Side-chain swaps in an antibody against a plant lectin domain

The target was the SUEL-type lectin domain of Arabidopsis thaliana beta-galactosidase 13.

Target sequence: DDVHLTANLKCSGTKKISAVEFASFGNPNGTCGNFTLGSCNAPVSKKVVEKYCLGKAECVIPVNKSTFEQDKKDSCPKVEKKLAVQVKCG

Starting antibody Fv, numbered sequentially along each chain: VH: QVQLVQSGAEVKKPGSSVKVSCKASGGSLKFISFNWVRQAPGQGLEWMGGIAPFFEQTNYAQKFQGRVTITADKSTSTAYMELSSLRSEDTAVYYCARFNLFLIYPDDEPEVWGQGTTVTVSS VL: QSVLTQPPSASGTPGQRVTISCSGSSSIMGSYEINWYQQLPGTAPKLLIYDNNKRPSGVPDRFSGSKSGTSASLAISGLQSEDEADYYCAASNSIIIVWVFGGGIKLTVL

Folding the sequences together gives this model.
């Protein structure tokens, strides 16, 4: 039984994602416009989101450990992981 | 230490195809790309295309669009480059190079090169 | 025609400082990072500089890189006879898969 969580981002009109303003896979806090890092953050979070989204009108990001973790480097194995992303359209 | 080992030299006739492999040892296919560069005798370096297997992204230099196919097998950490409709001008050494896309950790190597594969196209 | 332009040759004498140039359009130089490669005859290229000005482990600090405007430079101080080689600039970034080489420059040490 596979659960395939994704984050879907889309810019309005003809705009494209011009910057990733916040990205954290781990236990980030807050809501859109007010995100902050928690105690757990995959170090590649922003770069992974940029790879999927930067320069595109829309992107789909898989929200799972295999997308955001490298070589068994999970420093917070007991933390339920989630992804917070905020982008700028331009 | 990541090492790249390429398949052996090939002699091909015009009009045929060649498929060169590039196996990475000691690393994963996750946050990396494989790129193919060729160098004809006495000439400069020429990028052909590349693949980022985990991200399912592939791109080709315009000159080779339609003749080159680049693929990867994640389970064996191997990239492949196939060039079709070979001509004598395709005689060259073909290199693969593996890029670390993100360079997060101090010991991350930016790139690693294979030893090269000589392809000779002659009648 | 190459997207990145290098002069075809340069020369210097041992102990001197030599600067090798590489130029491109504002879109290339504004969007991509510049790497530099040394290639000795019969060998694969060797990375000297990545991300405009960073040296990989094992490359002496007498090699340095910079990028300004539409131009990038590789400087070699304390020139040695072993530095006689072909040198390539290349442009790339991690977001899209693209790698563009300059035409190369033959450096002669007299």
């Amino acid at each position: 039984d596979d659960v395939h969580l994704t984050a879907n981002l889309k810019c309005s009109g003809t705009k494209k994602i011009s910057a990733v303003e916040f990205a954290s896979f781990g236990n980030p806090n807050g809501t859109c416009g007010n995100f902050t890092l928690g105690s757990c953050n995959a170090p590649v979070s922003k770069k992974v989101v940029e790879k999927y989204c930067l320069g595109k009108a829309e992107c789909v990001i898989p929200v799972n450990k295999s997308t955001f973790e490298q070589d068994k480097k999970d420093s917070c194995p007991k933390v339920e992981k989630k992804l917070a992303v905020q982008v700028k359209c331009g | 230490q990541v090492q790249l080992v390429q398949s052996g030299a090939e002699v091909k006739k015009p009009g045929s195809s060649v498929k060169v492999s590039c196996k990475a040892s000691g690393g994963s296919l996750k946050f990396i790309s494989f790129n193919w560069v060729r160098q004809a005798p006495g000439q400069g370096l020429e990028w052909m295309g590349g693949i980022a297997p985990f991200f399912e992204q592939t791109n080709y230099a315009q000159k080779f669009q339609g003749r080159v196919t680049i693929t990867a097998d994640k389970s064996t950490s191997t990239a492949y480059m196939e060039l079709s409709s070979l001509r004598s001008e395709d005689t060259a050494v073909y290199y693969c190079a593996r890029f670390n896309l993100f360079l997060i950790y101090p010991d991350d190597e930016p790139e690693v090169w294979g030893q090269g594969t000589t392809v000779t196209v002659s009648s | 025609q190459s997207v990145l332009t290098q002069p075809p040759s340069a020369s210097g004498t041992p102990g001197q400082r030599v600067t090798i140039s590489c130029s491109g359009s504002s879109s290339i130089m504004g969007s991509y990072e510049i790497n530099w490669y040394q290639q000795l005859p019969g060998t694969a290229p060797k990375l000297l500089i990545y991300d405009n000005n960073k040296r990989p482990s094992g490359v002496p600090d007498r090699f340095s890189g910079s990028k300004s405007g539409t131009s990038a430079s590789l400087a070699i101080s304390g020139l040695q006879s072993e530095d006689e080689a072909d040198y390539y600039c290349a442009a790339s970034n991690s977001i899209i898969i693209v790698w563009v080489f300059g035409g190369g420059i033959k450096l002669t040490v007299l």

All structures were predicted, and each swap's effect was inferred from a computer model's assessment of the interface, not measured.

The first step put tryptophan in place of both heavy Leu101, which grazed target Lys51, and heavy Phe102, which lay against target Val44, Lys47 and Val48. By the model, this design was far less likely to bind, and the start remained the baseline. No reliable pose emerged. The larger rings may not have fitted, though neither swap could be blamed alone.

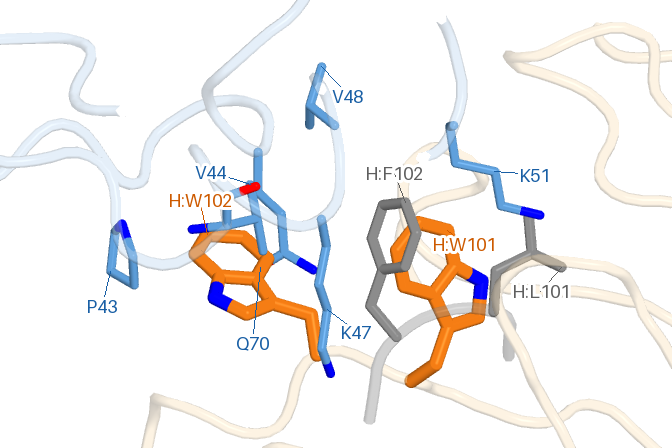
Tryptophan in place of heavy Leu101 and Phe102, with old side chains gray, new ones orange, and target residues including Val44, Lys47 and Lys51 blue. These views use one predicted model apiece and draw its polar contacts as dashes; some don't hold up in repeat predictions, and the text doesn't count them.

Next came arginine in place of heavy Phe31, isoleucine in place of heavy Phe55 and tyrosine in place of light Ile95. On the target, Phe31 had touched Val44, Val48, Glu69 and Gln70; Phe55, Lys51 and Tyr52; and Ile95, Glu50, Lys51 and Leu54. The model judged binding less likely. The antibody shifted, pairing Arg31 with target Asp71 and setting Tyr95 against target Val48, Lys51, Tyr52 and Gln70, while Ile55 held no contact. Losing two aromatic anchors may have undone the original pose.

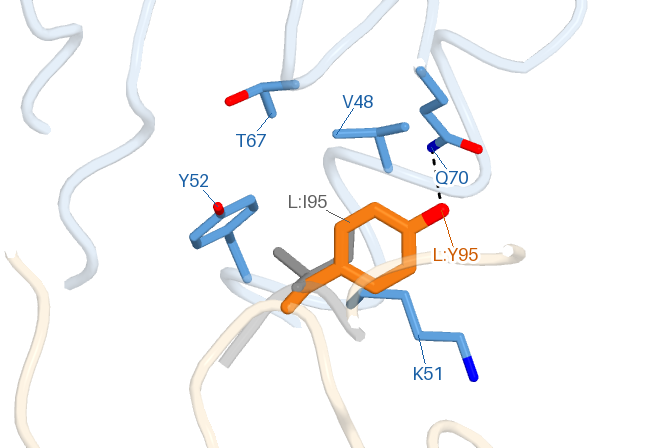
Tyrosine in place of light Ile95 near target Lys51, Tyr52 and Gln70, with the old binder overlaid on the new pose.

The third step tried tryptophan in place of heavy Phe31, beside the target's two valines, and aspartate in place of heavy Glu109, which had no contact. This design was more likely to bind, by the model, and became the baseline. Trp31 traded target Val48 for Phe68 and hydrogen-bonded to the backbone of target Thr67. Since Asp109 touched nothing, the gain plausibly came from tryptophan's broader ring and its NH donor, though the swaps were not separated.

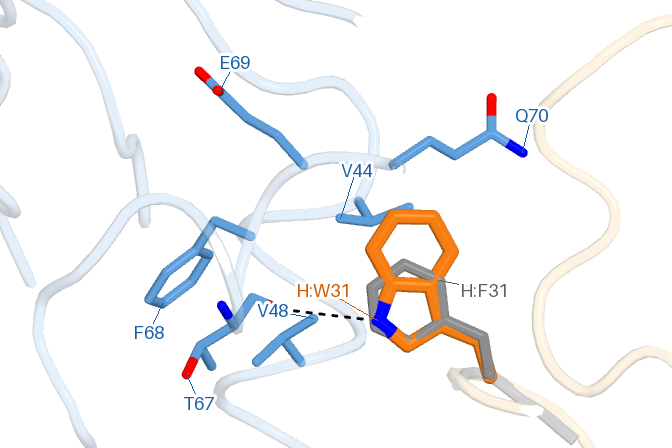
Tryptophan in place of heavy Phe31, near target Val44, Thr67 and Phe68.

Arginine was then put in place of heavy Lys30, which bonded to target Asp71 and the backbone of Ser66 and Glu69, and aspartate in place of heavy Ile104, which covered target Pro43, Val44 and Lys47. Predicted binding became far less likely. Arg30 kept lysine's bonds, whereas Asp104 exchanged its packing for a salt bridge to target Lys47. A short, charged side chain probably suited that nonpolar patch poorly, although arginine may have contributed.

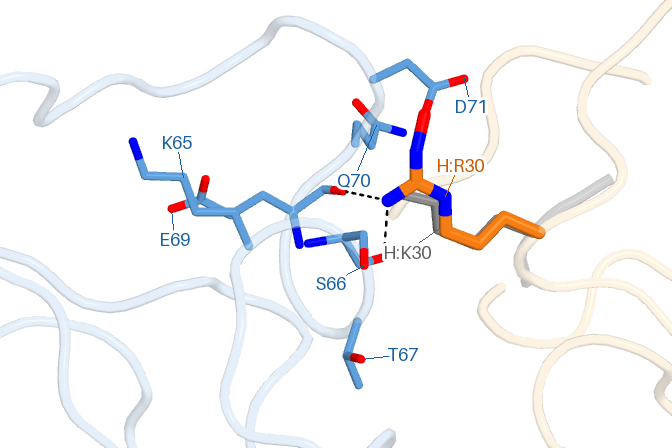
Arginine in place of heavy Lys30, near target Ser66, Glu69 and Asp71.

The fifth step put isoleucine in place of light Met29, which had no contact, and leucine in place of light Ile96, which brushed target Lys51. The model found binding about as likely, and the baseline stood. Neither new residue held onto the target, as might be expected of mild swaps at the margin.

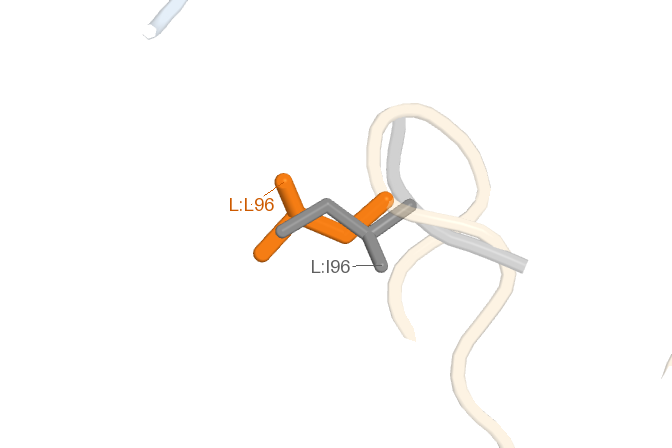
Leucine in place of light Ile96, with no target residue close enough to draw.

Glutamate followed in place of light Ser94, whose backbone bonded to target Lys51, with tryptophan in place of light Ile96, which skimmed the same lysine. The result was much less likely to bind, by the model. It had no dependable pose, leaving the cause uncertain; crowding of this loop was one possibility.

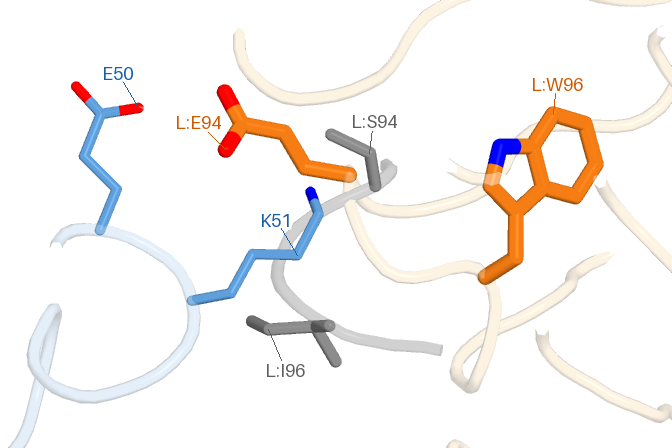
Glutamate in place of light Ser94 and tryptophan in place of light Ile96, near target Glu50 and Lys51.

The seventh step restored phenylalanine in place of heavy Trp31, the partner of target Thr67 and Phe68. It also put aspartate in place of heavy Tyr105, which touched target Pro43 and Gln70, and heavy Pro106, which touched nothing. The modelled likelihood of binding fell. Phe31 lost the Thr67 and Phe68 contacts, neither aspartate engaged, and heavy Ile104 shed some packing, so several causes were possible.

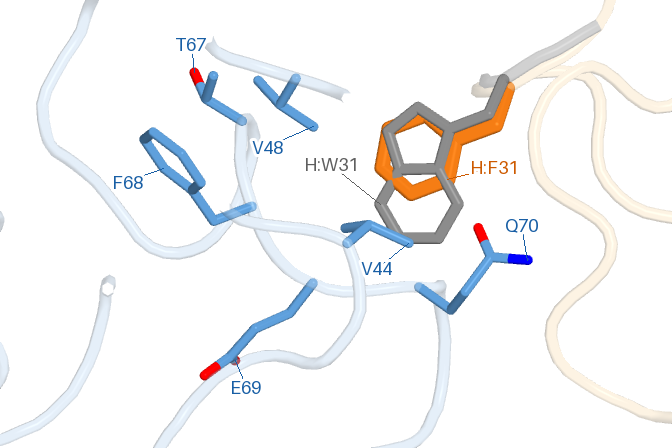
Phenylalanine in place of heavy Trp31, near target Val44, Thr67 and Phe68.

Phenylalanine in place of heavy Trp31 was next paired with leucine in place of heavy Tyr105, changing two residues that met target Gln70. Again the model rated binding less likely. Leu105 only grazed target Gln70 and Lys73, and the bond to target Thr67 was gone. The missing tryptophan was the likeliest common cause.

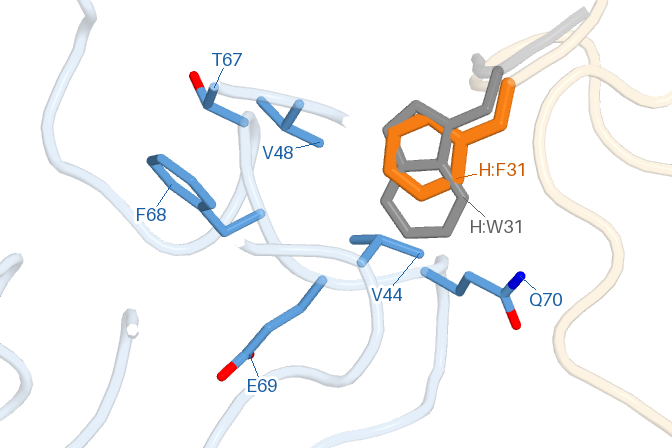
Phenylalanine in place of heavy Trp31, near target Val48, Thr67 and Gln70.

The ninth step put aspartate in place of heavy Tyr105, the neighbor of target Pro43 and Gln70, with lysine in place of light Ser31 and aspartate in place of light Ser92, both without contacts. Predicted chances of binding hardly moved, and the baseline stayed. None of the new residues engaged the target. Tyr105 thus looked dispensable, further implicating the loss of Trp31 in the preceding steps.

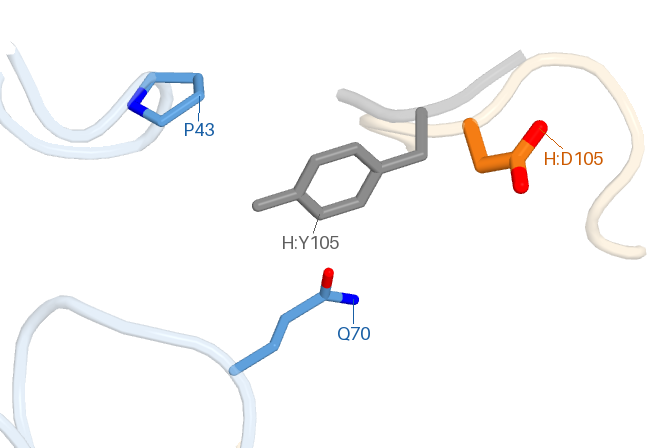
Aspartate in place of heavy Tyr105, near target Pro43 and Gln70.

Then came leucine in place of light Ile96 and aspartate in place of light Ile97, both of which had scarcely reached target Lys51. By the model, binding was more likely, and both swaps entered the baseline. Leu96 brushed target Leu54, while Asp97 formed a salt bridge with Lys51. That charge pair was the probable benefit, since the fifth step had included Leu96 without gain.

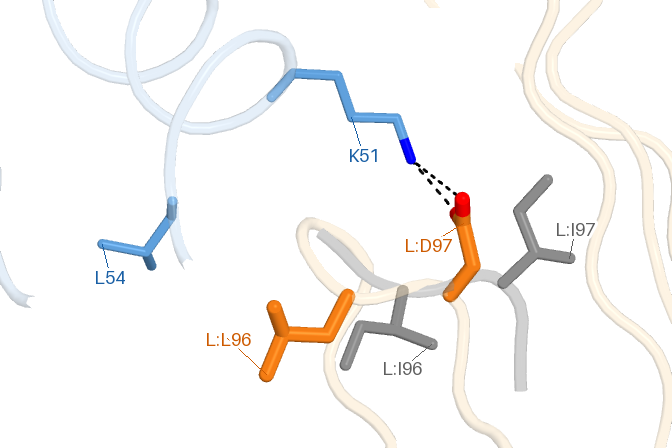
Leucine in place of light Ile96 and aspartate in place of light Ile97, near target Lys51 and Leu54.

The eleventh step tried glutamate in place of heavy Ile104, which rested on target Pro43, Val44 and Lys47, and isoleucine in place of light Val98, which had no contact. The design was about equally likely to bind, by the model, and was not kept. Ile98 touched nothing, but Glu104 retained all three contacts and added a salt bridge to Lys47. One carbon longer than aspartate, glutamate could apparently pack while presenting its charge.

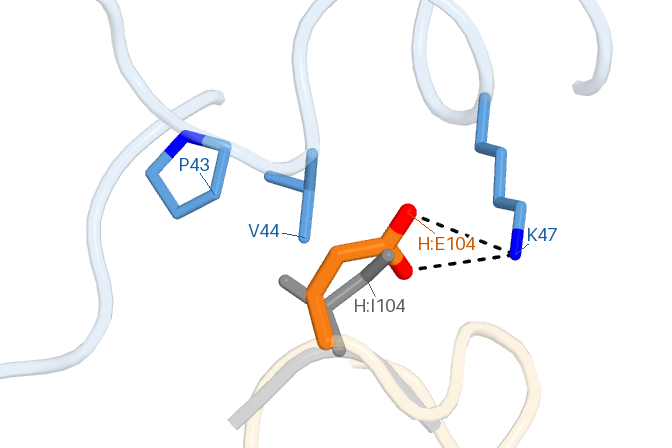
Glutamate in place of heavy Ile104, near target Pro43, Val44 and Lys47.

Two residues without steady contacts changed next, with arginine in place of heavy Glu56 and glutamate in place of heavy Pro106. Binding became less likely in the model. Arg56 found no partner, and although Glu106 bonded to target Gln70 and Lys73, heavy Ile104 lost all its packing. The loop may have shifted, but the contacts could not apportion the blame.

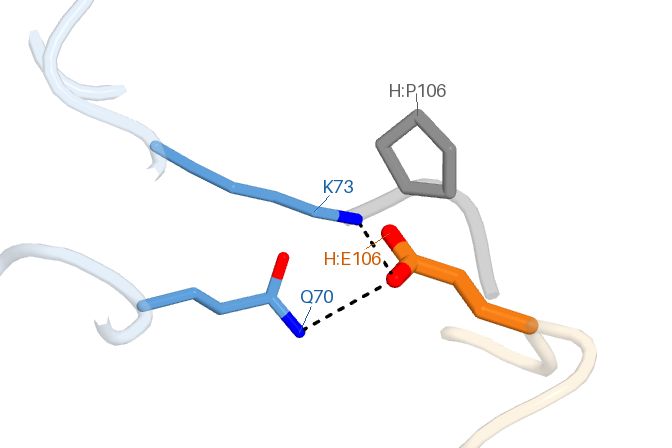
Glutamate in place of heavy Pro106 near target Gln70 and Lys73, with the old binder overlaid on the new pose.

The thirteenth step put glutamate in place of heavy Ile104, on the target's Val44 patch, and changed two noncontacting residues, with glutamate in place of heavy Pro106 and threonine in place of light Ser92. The model saw binding as roughly as likely, so the baseline held. Glu104 paired with target Lys47, perhaps offsetting bonds lost by heavy Trp31 and light Asp97. Glu106 and Thr92 made no contact, and the proline was evidently not essential.

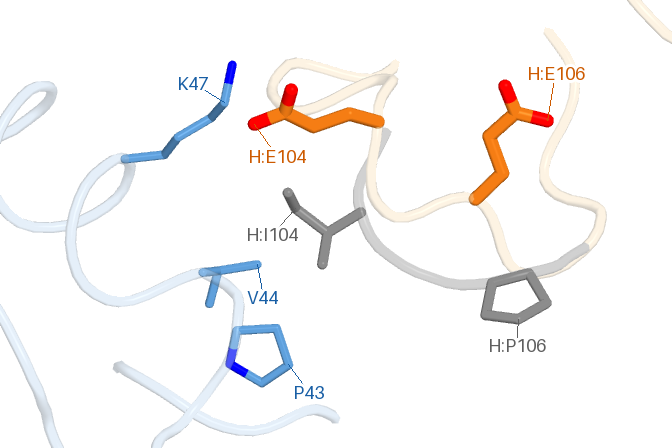
Glutamate in place of heavy Ile104 and Pro106, with target Pro43, Val44 and Lys47.

Next were lysine in place of heavy Leu29, leucine in place of heavy Phe99 and isoleucine in place of light Val98, none of which had steadily touched the target. This design was slightly more likely to bind, by the model, and became the baseline. The new residues made no contacts either, leaving the small gain unexplained.

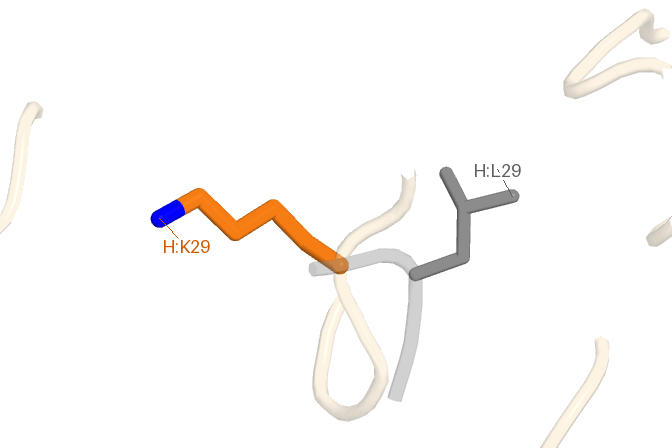
Lysine in place of heavy Leu29, with no target residue close enough to draw.

The fifteenth step combined phenylalanine in place of heavy Trp31 with glutamate in place of heavy Ile104, whose contacts overlapped at target Val44. The model considered binding less likely. Phe31 lacked the contacts with target Thr67, Phe68 and Glu69, and Glu104 touched only Val44. Glutamate had been tolerated twice, so suspicion again fell on removing tryptophan.

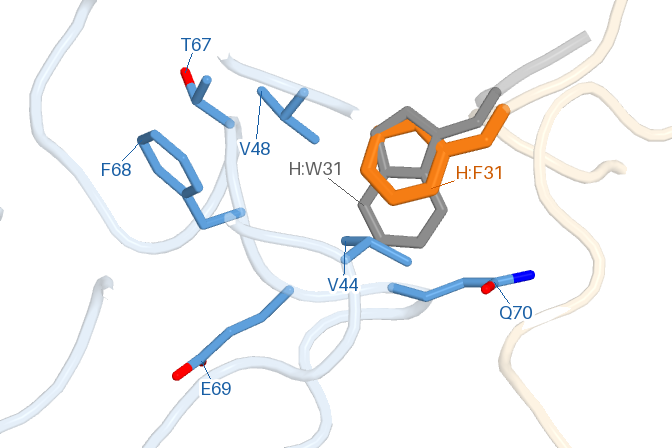
Phenylalanine in place of heavy Trp31, near target Val44, Phe68 and Glu69.

Tyrosine was then put in place of heavy Lys30, which bonded to the target backbone at Ser66 and Glu69, and glutamate in place of heavy Gln57, which bonded to both backbone and side chain of target Lys51. This version was less likely to bind, by the model. Tyr30 leaned on target Gln70, and Glu57 formed salt bridges with target Lys51 and Lys56. These apparently did not repay the lost hydrogen bonds to the backbone.

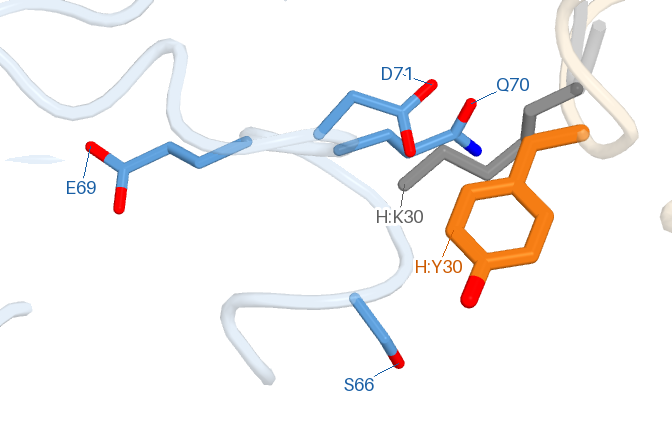
Tyrosine in place of heavy Lys30, near target Ser66, Glu69 and Gln70.

The best design came from the fourteenth step and was far more likely to bind than the start, by the model. It carried heavy Lys29, Trp31, Leu99 and Asp109, and light Leu96, Asp97 and Ile98, and its interface was predicted with confidence.

Final sequence: VH: QVQLVQSGAEVKKPGSSVKVSCKASGGSKKWISFNWVRQAPGQGLEWMGGIAPFFEQTNYAQKFQGRVTITADKSTSTAYMELSSLRSEDTAVYYCARLNLFLIYPDDDPEVWGQGTTVTVSS VL: QSVLTQPPSASGTPGQRVTISCSGSSSIMGSYEINWYQQLPGTAPKLLIYDNNKRPSGVPDRFSGSKSGTSASLAISGLQSEDEADYYCAASNSILDIWVFGGGIKLTVL

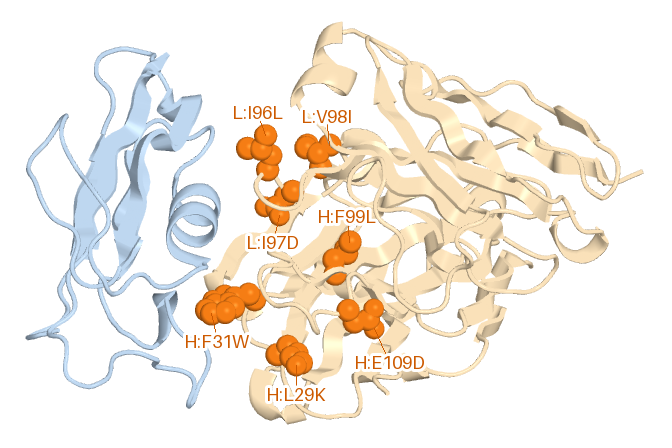
The final complex, with the target pale blue, the binder pale orange and side chains that differ from the start as orange spheres.

The predictions favored nonpolar cover around target Val44 and Val48, supplied by heavy Phe102 and Trp31, whose ring also bonded to the target backbone. Heavy position 104 seemed to need enough length to pack, as isoleucine or glutamate. Heavy Phe54 and Phe55 added aromatic contacts, while heavy Lys30 and Gln57 donated hydrogen bonds to the target backbone. Around target Lys51, the preferred arrangement was an acid at light position 97 beside nonpolar light Ile95 and Leu96. Disfavored designs, always with several swaps at once, had tryptophans at heavy 101 and 102, aspartate at heavy 104, or light Glu94 with Trp96. New salt bridges generally did not improve the prediction when they cost packing or backbone hydrogen bonds.